Notes on a nanobody against a Bacteroidota stress responsive protein

The target is a stress responsive protein from Bacteroidota, possibly one domain of it, and the binder is a nanobody (VHH). Residues are numbered sequentially along each chain shown.

Target sequence: MIRHIVMFKLKQEYSAEEKAKYAAEIKEKLVMLPAKIPVIKKYEVGLDVLQTDRSYDIVLIAEFEDIKALDKYTVHPDHQEAVVLIRKHRNEIAVLDYKF

Starting nanobody, the first baseline: EVQLQESGGGLVQAGGSLRLSCAASGSSFSGSVAGWYRQAPGKQREVVAVISSSGFTAYVDSVKGRFTISRDNAKNTVYLQMNSLKPEDTAVYYCNVEIFRRPGHEEWGKGTLVTVSS

Nothing described here was ever made or tested in a laboratory; the structures and the effects on binding are all computed predictions.

The first round made one mutation, R102P, in the CDR3 loop of the binder. R102 had no steady contact with the target, so the change swapped a long, charged side chain for a compact, rigid one beside the interface. Per the model, R102P probably boosted affinity for the target, and it became the new baseline. P102 made no steady contact either. The differences were nearby: the binder's F100 now packed on the target's T74, Q80 and V83 instead of V75, while V33 let go of R87. Proline's stiffness may have helped the loop present F100, though that is an inference.

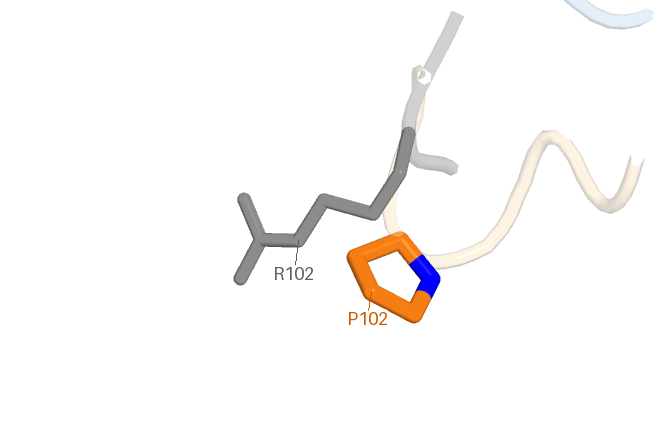
Close-up of R102P, old side chain in gray and new one in orange; no target residue (blue in these views) is close enough to be drawn. Each close-up shows one of several predicted models, with close polar atoms joined by dashes; the text goes by what most predictions agree on, which may be fewer bonds.

The second round tested A58K in CDR2. A58 is a small residue that packed against K88, on a helix of the target. The model's annotation for the binder was that A58K made it bind the target far worse, so the baseline stayed as it was. No reliable pose was predicted for K58, so its contacts cannot be read. The likely problem is charge: the mutation puts a lysine where the target already has one.

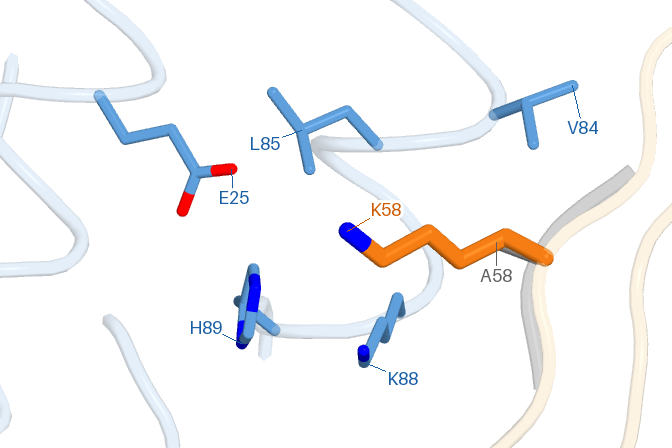
Close-up of A58K, laid onto the earlier design's pose, with target residues E25, V84, L85, K88 and H89.

The third round combined Y59R in CDR2 with E98D and E106D in CDR3. Y59 hydrogen-bonded K88 through its backbone, while E98 and E106 both formed salt bridges with the target's R87, and E98 also packed on it. The binder was altered by all three mutations at once, and its predicted grip on the target was thereby loosened, by a large margin. The model gave no trustworthy placement for the new residues. Aspartate keeps the negative charge of glutamate but is shorter, so it may reach R87 less well; still, the round cannot say which mutation did the harm.

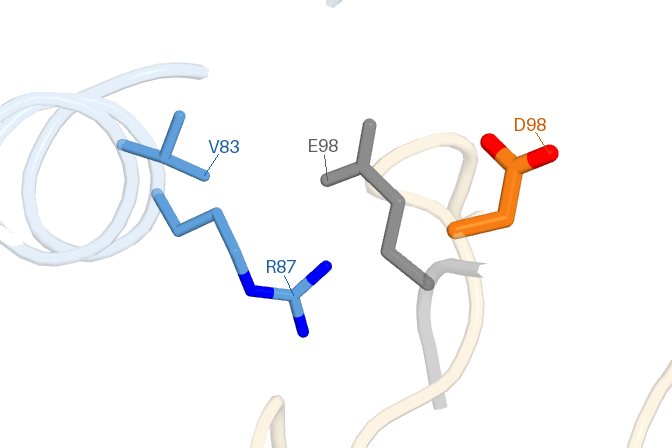
Close-up of E98D, with target residues V83 and R87.

The fourth round changed three CDR2 positions: I51T, F56W and Y59N. I51 only brushed V84, F56 packed on E81 and V84, and Y59 again held K88 through its backbone. Per the model, the trio probably lowered affinity for the target, a plain loss rather than a large one, and the baseline was kept. Yet the listed contacts were unchanged: T51 still brushed V84, W56 still packed on E81 and V84, and N59 kept the backbone hydrogen bond. The contacts therefore do not explain the loss, nor do they show which mutation caused it.

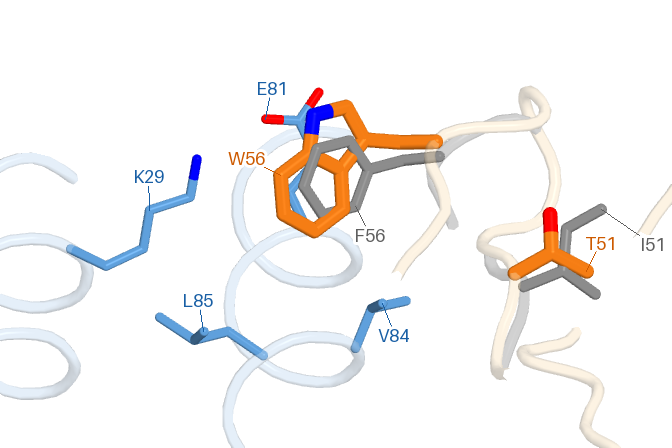
Close-up of F56W and I51T, with target residues K29, E81, V84 and L85.

The fifth round joined V33T in CDR1 to V50Q and S52F in CDR2. V33 packed on Q80 and V83, V50 on V84 and R87, and S52 on Q80. The annotation for the binder was again a prediction of far worse binding. None of the three new residues could be placed with confidence. Two greasy valines had become polar at a surface that includes V83 and V84, which may have cost hydrophobic contact, but S52F came along with them and the blame cannot be divided.

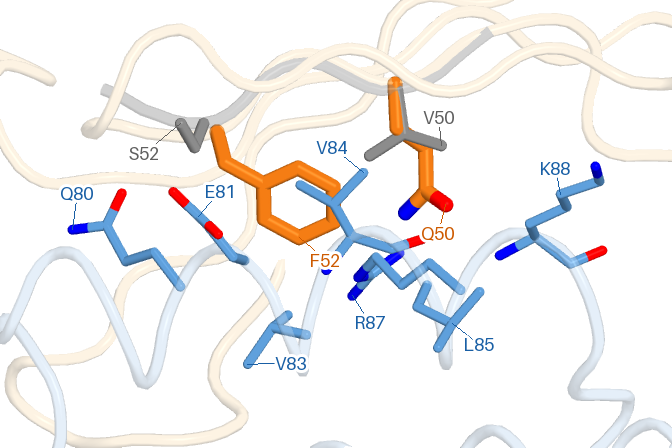
Close-up of S52F and V50Q, laid onto the earlier design's pose, with target residues Q80, E81, V83, V84, L85, R87 and K88.

The sixth round stayed in CDR2 with V50Y, S52N and S53Y. V50 packed on V84 and R87, S52 packed on Q80, and S53 hydrogen-bonded Q80 through both its backbone and its side chain. The binder was altered at three neighboring positions, and its grip on the target was thereby loosened severely, according to the model. No dependable pose emerged. All three replacements are larger than the originals, so crowding is a reasonable suspicion, though not one this combination can pin to a single residue.

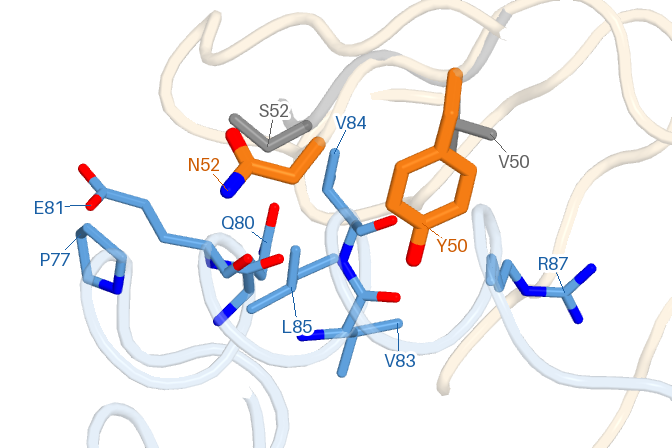
Close-up of V50Y and S52N, laid onto the earlier design's pose, with target residues P77, Q80, E81, V83, V84, L85 and R87.

The seventh round was a single mutation, E98I, in CDR3. E98 packed on R87 and formed a salt bridge with it. Per the model, E98I probably lowered affinity for the target, and by a wide margin. The pose of I98 was too uncertain to read. With nothing else changed, the loss belongs to this position: isoleucine offers bulk but no negative charge to answer the arginine, which is the likeliest reason.

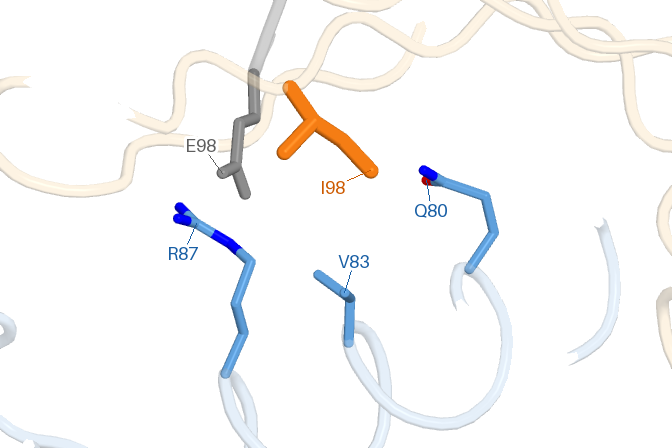
Close-up of E98I, with target residues Q80, V83 and R87.

The eighth round put S52N in CDR2 together with R101D and E106D in CDR3. S52 packed on Q80, R101 made only a glancing contact with V75, and E106 formed a salt bridge with R87. The annotation for the binder was that this set made it bind the target far worse, as a prediction, and the baseline held. The new side chains had no well-defined positions. R101D reverses a charge and E106D shortens an acid, either of which might matter, but S52N changed as well and the effects cannot be separated.

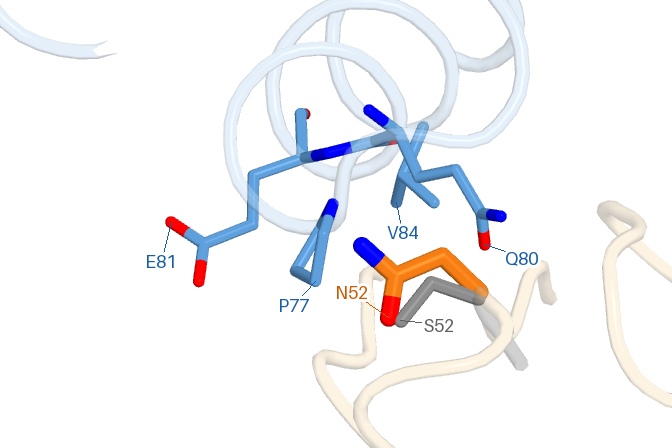
Close-up of S52N, laid onto the earlier design's pose, with target residues P77, Q80, E81 and V84.

The ninth round made one small mutation, S54T, in CDR2. S54 lay at the edge of the contact, just grazing P77 and Q80. The binder was altered by a single added methyl group, and its grip on the target was thereby tightened, the model predicted. S54T joined R102P in the baseline. T54 now packed on P77. The extra methyl probably gives the proline a nonpolar partner that serine lacked.

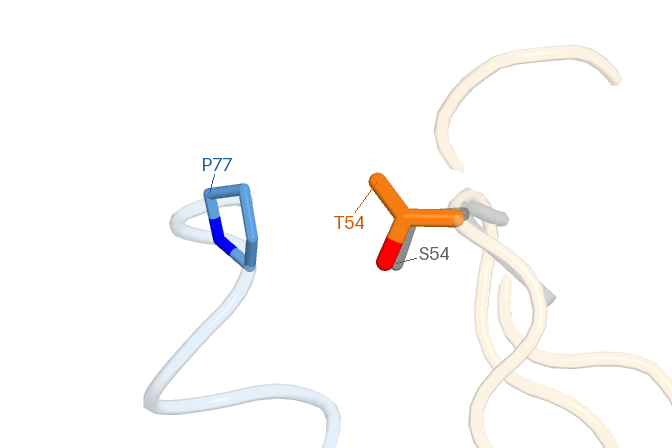
Close-up of S54T, with target residue P77.

The tenth round mutated three CDR2 positions: S52T, S53Y and T57W. S52 packed on Q80, S53 held Q80 with its backbone and side chain hydrogen bonds, and T57 barely reached V84. Per the model, the combination probably lowered affinity for the target, once more by a large amount. No firm pose was available for any of the three. Each new side chain is bigger than the old one, so lack of room is a plausible cause, with the share of each mutation unknown.

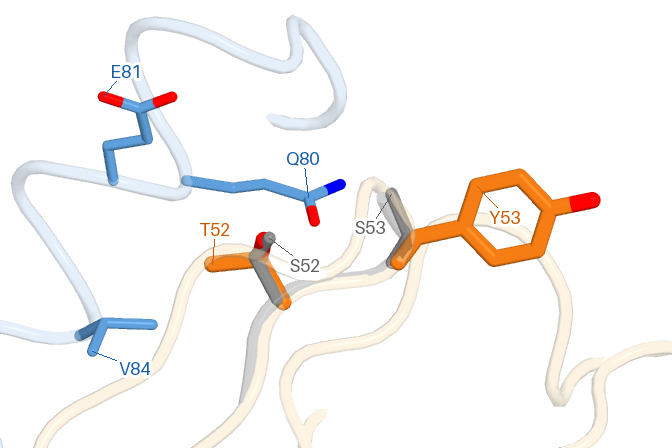
Close-up of S52T and S53Y, laid onto the earlier design's pose, with target residues Q80, E81 and V84.

The eleventh round tested N96Y in CDR3. N96 hydrogen-bonded R87, the same arginine that E98 and E106 engage. The annotation for the binder was that N96Y made it bind the target far worse, by prediction. This time the contacts could be read: Y96 kept the hydrogen bond to R87 and packed on it as well. But E98 no longer packed on R87, and F100 no longer packed on Q80. The bulky ring probably gained its own contact at its neighbors' expense.

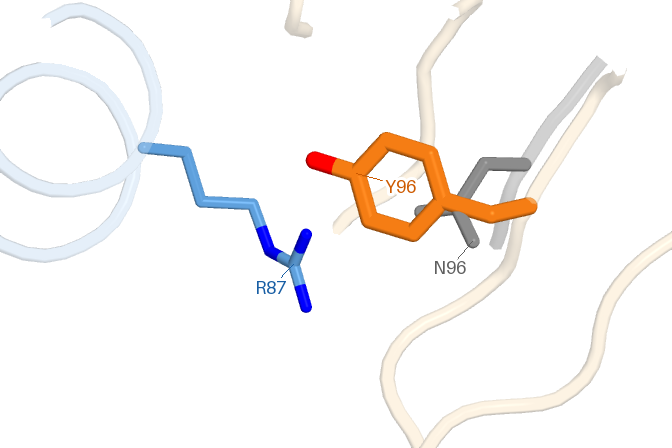
Close-up of N96Y, with target residue R87.

The twelfth round spread its mutations over three loops: S32L in CDR1, S52F in CDR2 and E106W in CDR3. S32 just touched Q80, S52 packed on Q80, and E106 formed a salt bridge with R87. The binder was altered toward larger, greasier side chains, and its predicted grip on the target was thereby loosened by a wide margin. The model could not settle the new residues. E106W removes a negative charge facing R87, a likely contributor, though the other two mutations may have done as much.

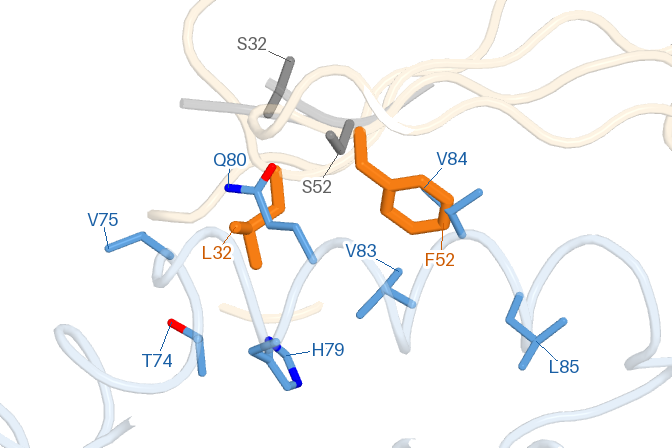
Close-up of S52F and S32L, laid onto the earlier design's pose, with target residues T74, V75, H79, Q80, V83, V84 and L85.

The thirteenth round took S52T on its own. S52, in CDR2, packed on Q80. Per the model, S52T probably lowered affinity for the target, and the drop was large. T52 had no confidently predicted contacts. Because nothing else changed, this round shows that position 52 alone can produce such a predicted loss. Threonine keeps serine's hydroxyl and adds a methyl, so the likeliest reason is that there is little spare room here.

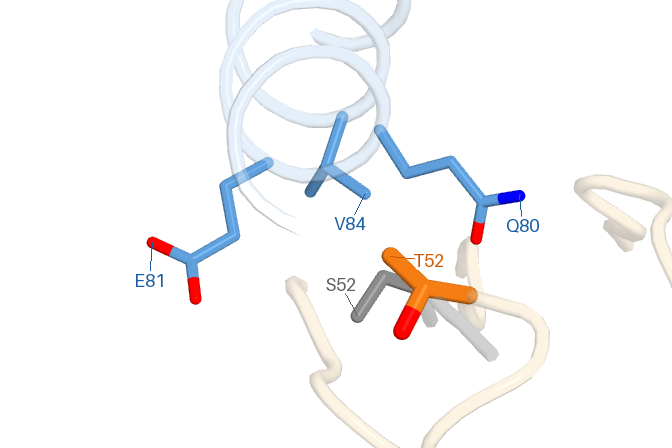
Close-up of S52T, with target residues Q80, E81 and V84.

The fourteenth round made Y59F in CDR2, removing only the tyrosine's hydroxyl. Y59 met K88 through its backbone. The annotation for the binder was that Y59F made it bind the target no differently, as far as the model could tell, and the baseline stayed. F59 kept the backbone hydrogen bond, which fits a contact that does not depend on the side chain. A salt bridge between the binder's R101 and the target's D71 disappeared, with no visible penalty.

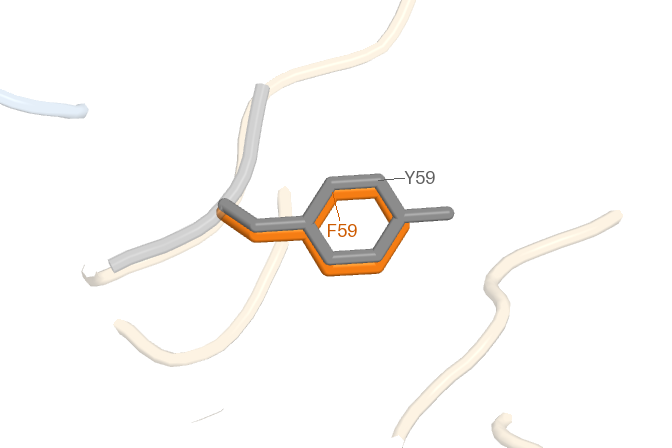
Close-up of Y59F; no target residue is close enough to be drawn.

The fifteenth round tried S32G in CDR1, where S32 only skimmed Q80. The binder was altered by the loss of a small side chain, and its grip on the target was, by prediction, kept about as it was. The baseline did not change. G32 still skimmed Q80. Elsewhere V33 gained packing on R87, while Y37 lost a hydrogen bond to R87 and E98 lost both its packing and its salt bridge there. Lost contacts like these would normally point to a drop in predicted affinity, so they do not explain the even result.

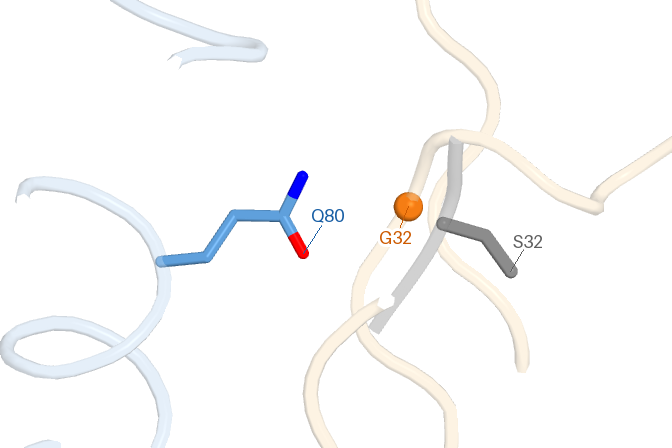
Close-up of S32G, with target residue Q80.

The sixteenth round combined S28G in CDR1 with F100M and P103G in CDR3. S28 had no steady contact, F100 packed on T74, Q80 and V83, and P103 lightly touched T74. Per the model, the trio probably boosted affinity for the target, and all three mutations entered the baseline. M100 packed on T74, V75 and Q80, G103 lost its touch, and P102 now packed on L70 and D71; the salt bridge from R101 to D71 was gone. Flexible methionine may suit this patch, but the gain belongs to the set.

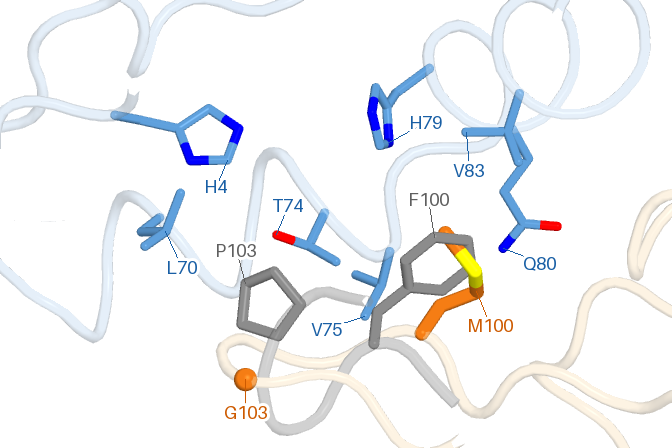
Close-up of F100M and P103G, with target residues H4, L70, T74, V75, H79, Q80 and V83.

The seventeenth round returned to CDR2 with I51L, alone. I51 just reached V84. The annotation for the binder was that I51L made it bind the target worse, a plain predicted loss, and the baseline was kept. L51 touched V84 as lightly as before. Leucine is the same size as isoleucine but shaped differently; the contacts themselves offer no explanation.

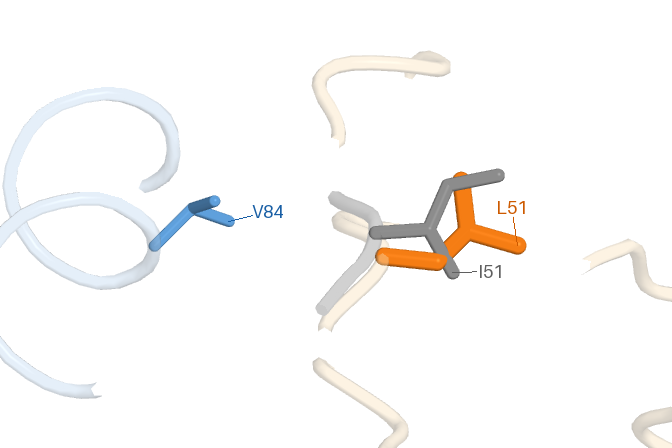
Close-up of I51L, with target residue V84.

The eighteenth round tested T57L, also in CDR2, where T57 barely met V84. The binder was altered to carry a larger, nonpolar side chain there, and its predicted grip on the target was thereby left much the same, so the baseline stood. L57 made the same faint contact with V84, which fits a position that contributes little.

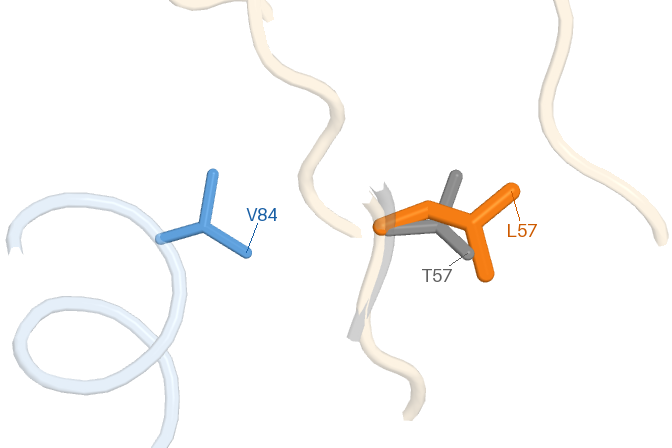
Close-up of T57L, with target residue V84.

The best design overall was therefore the baseline left by the sixteenth round, carrying S28G, S54T, F100M, R102P and P103G. It was predicted to bind far better than the starting nanobody.

Final nanobody: EVQLQESGGGLVQAGGSLRLSCAASGSGFSGSVAGWYRQAPGKQREVVAVISSTGFTAYVDSVKGRFTISRDNAKNTVYLQMNSLKPEDTAVYYCNVEIMRPGGHEEWGKGTLVTVSS

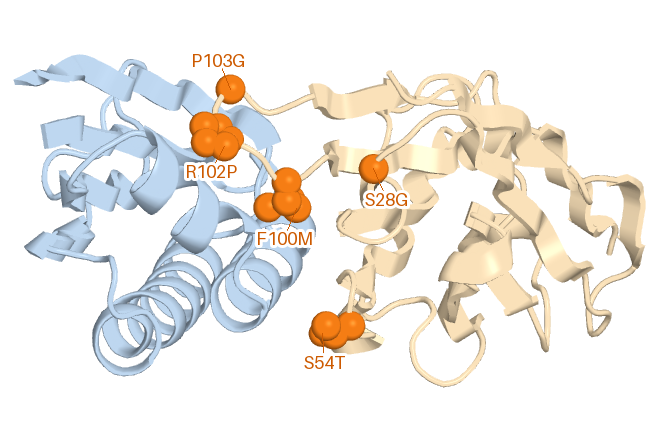
The whole final complex, target in pale blue and binder in pale orange, with the side chains that differ from the start shown as orange spheres.

For the next binder to this target, the predictions favor building around R87 and K88 on the target's helix. R87 wants negative charge: keep glutamate at 98, where isoleucine alone was predicted to be very costly, and preferably at 106, though changes there always came with others. Keep asparagine at 96, since tyrosine appeared to crowd out neighboring contacts. Near K88, keep alanine at 58 and avoid adding positive charge; D61 supplies the salt bridge. Position 59 meets K88 through its backbone and accepted phenylalanine.

Around Q80, the predictions favor small residues. Serine at 52 looks close to essential, as even threonine was heavily penalized. Serine at 53 makes two hydrogen bonds and is best left alone, although it was never tested by itself. Valines at 33 and 50 suit the patch formed by V83, V84 and the flank of R87, again with the caution that they were only changed in company. Isoleucine at 51 is worth keeping even though its contacts do not show why.

At the edges, threonine at 54 is favored for packing on P77, and proline at 102 for its effect on CDR3. Methionine at 100 covers T74, V75 and Q80 in the best design, but its own contribution was not isolated. Positions 32 and 57 tolerated glycine and leucine respectively, so they look like the safer places to vary. Above all, the predictions warn against bulk at position 52, in the middle of CDR2, and against losing the acids that face R87.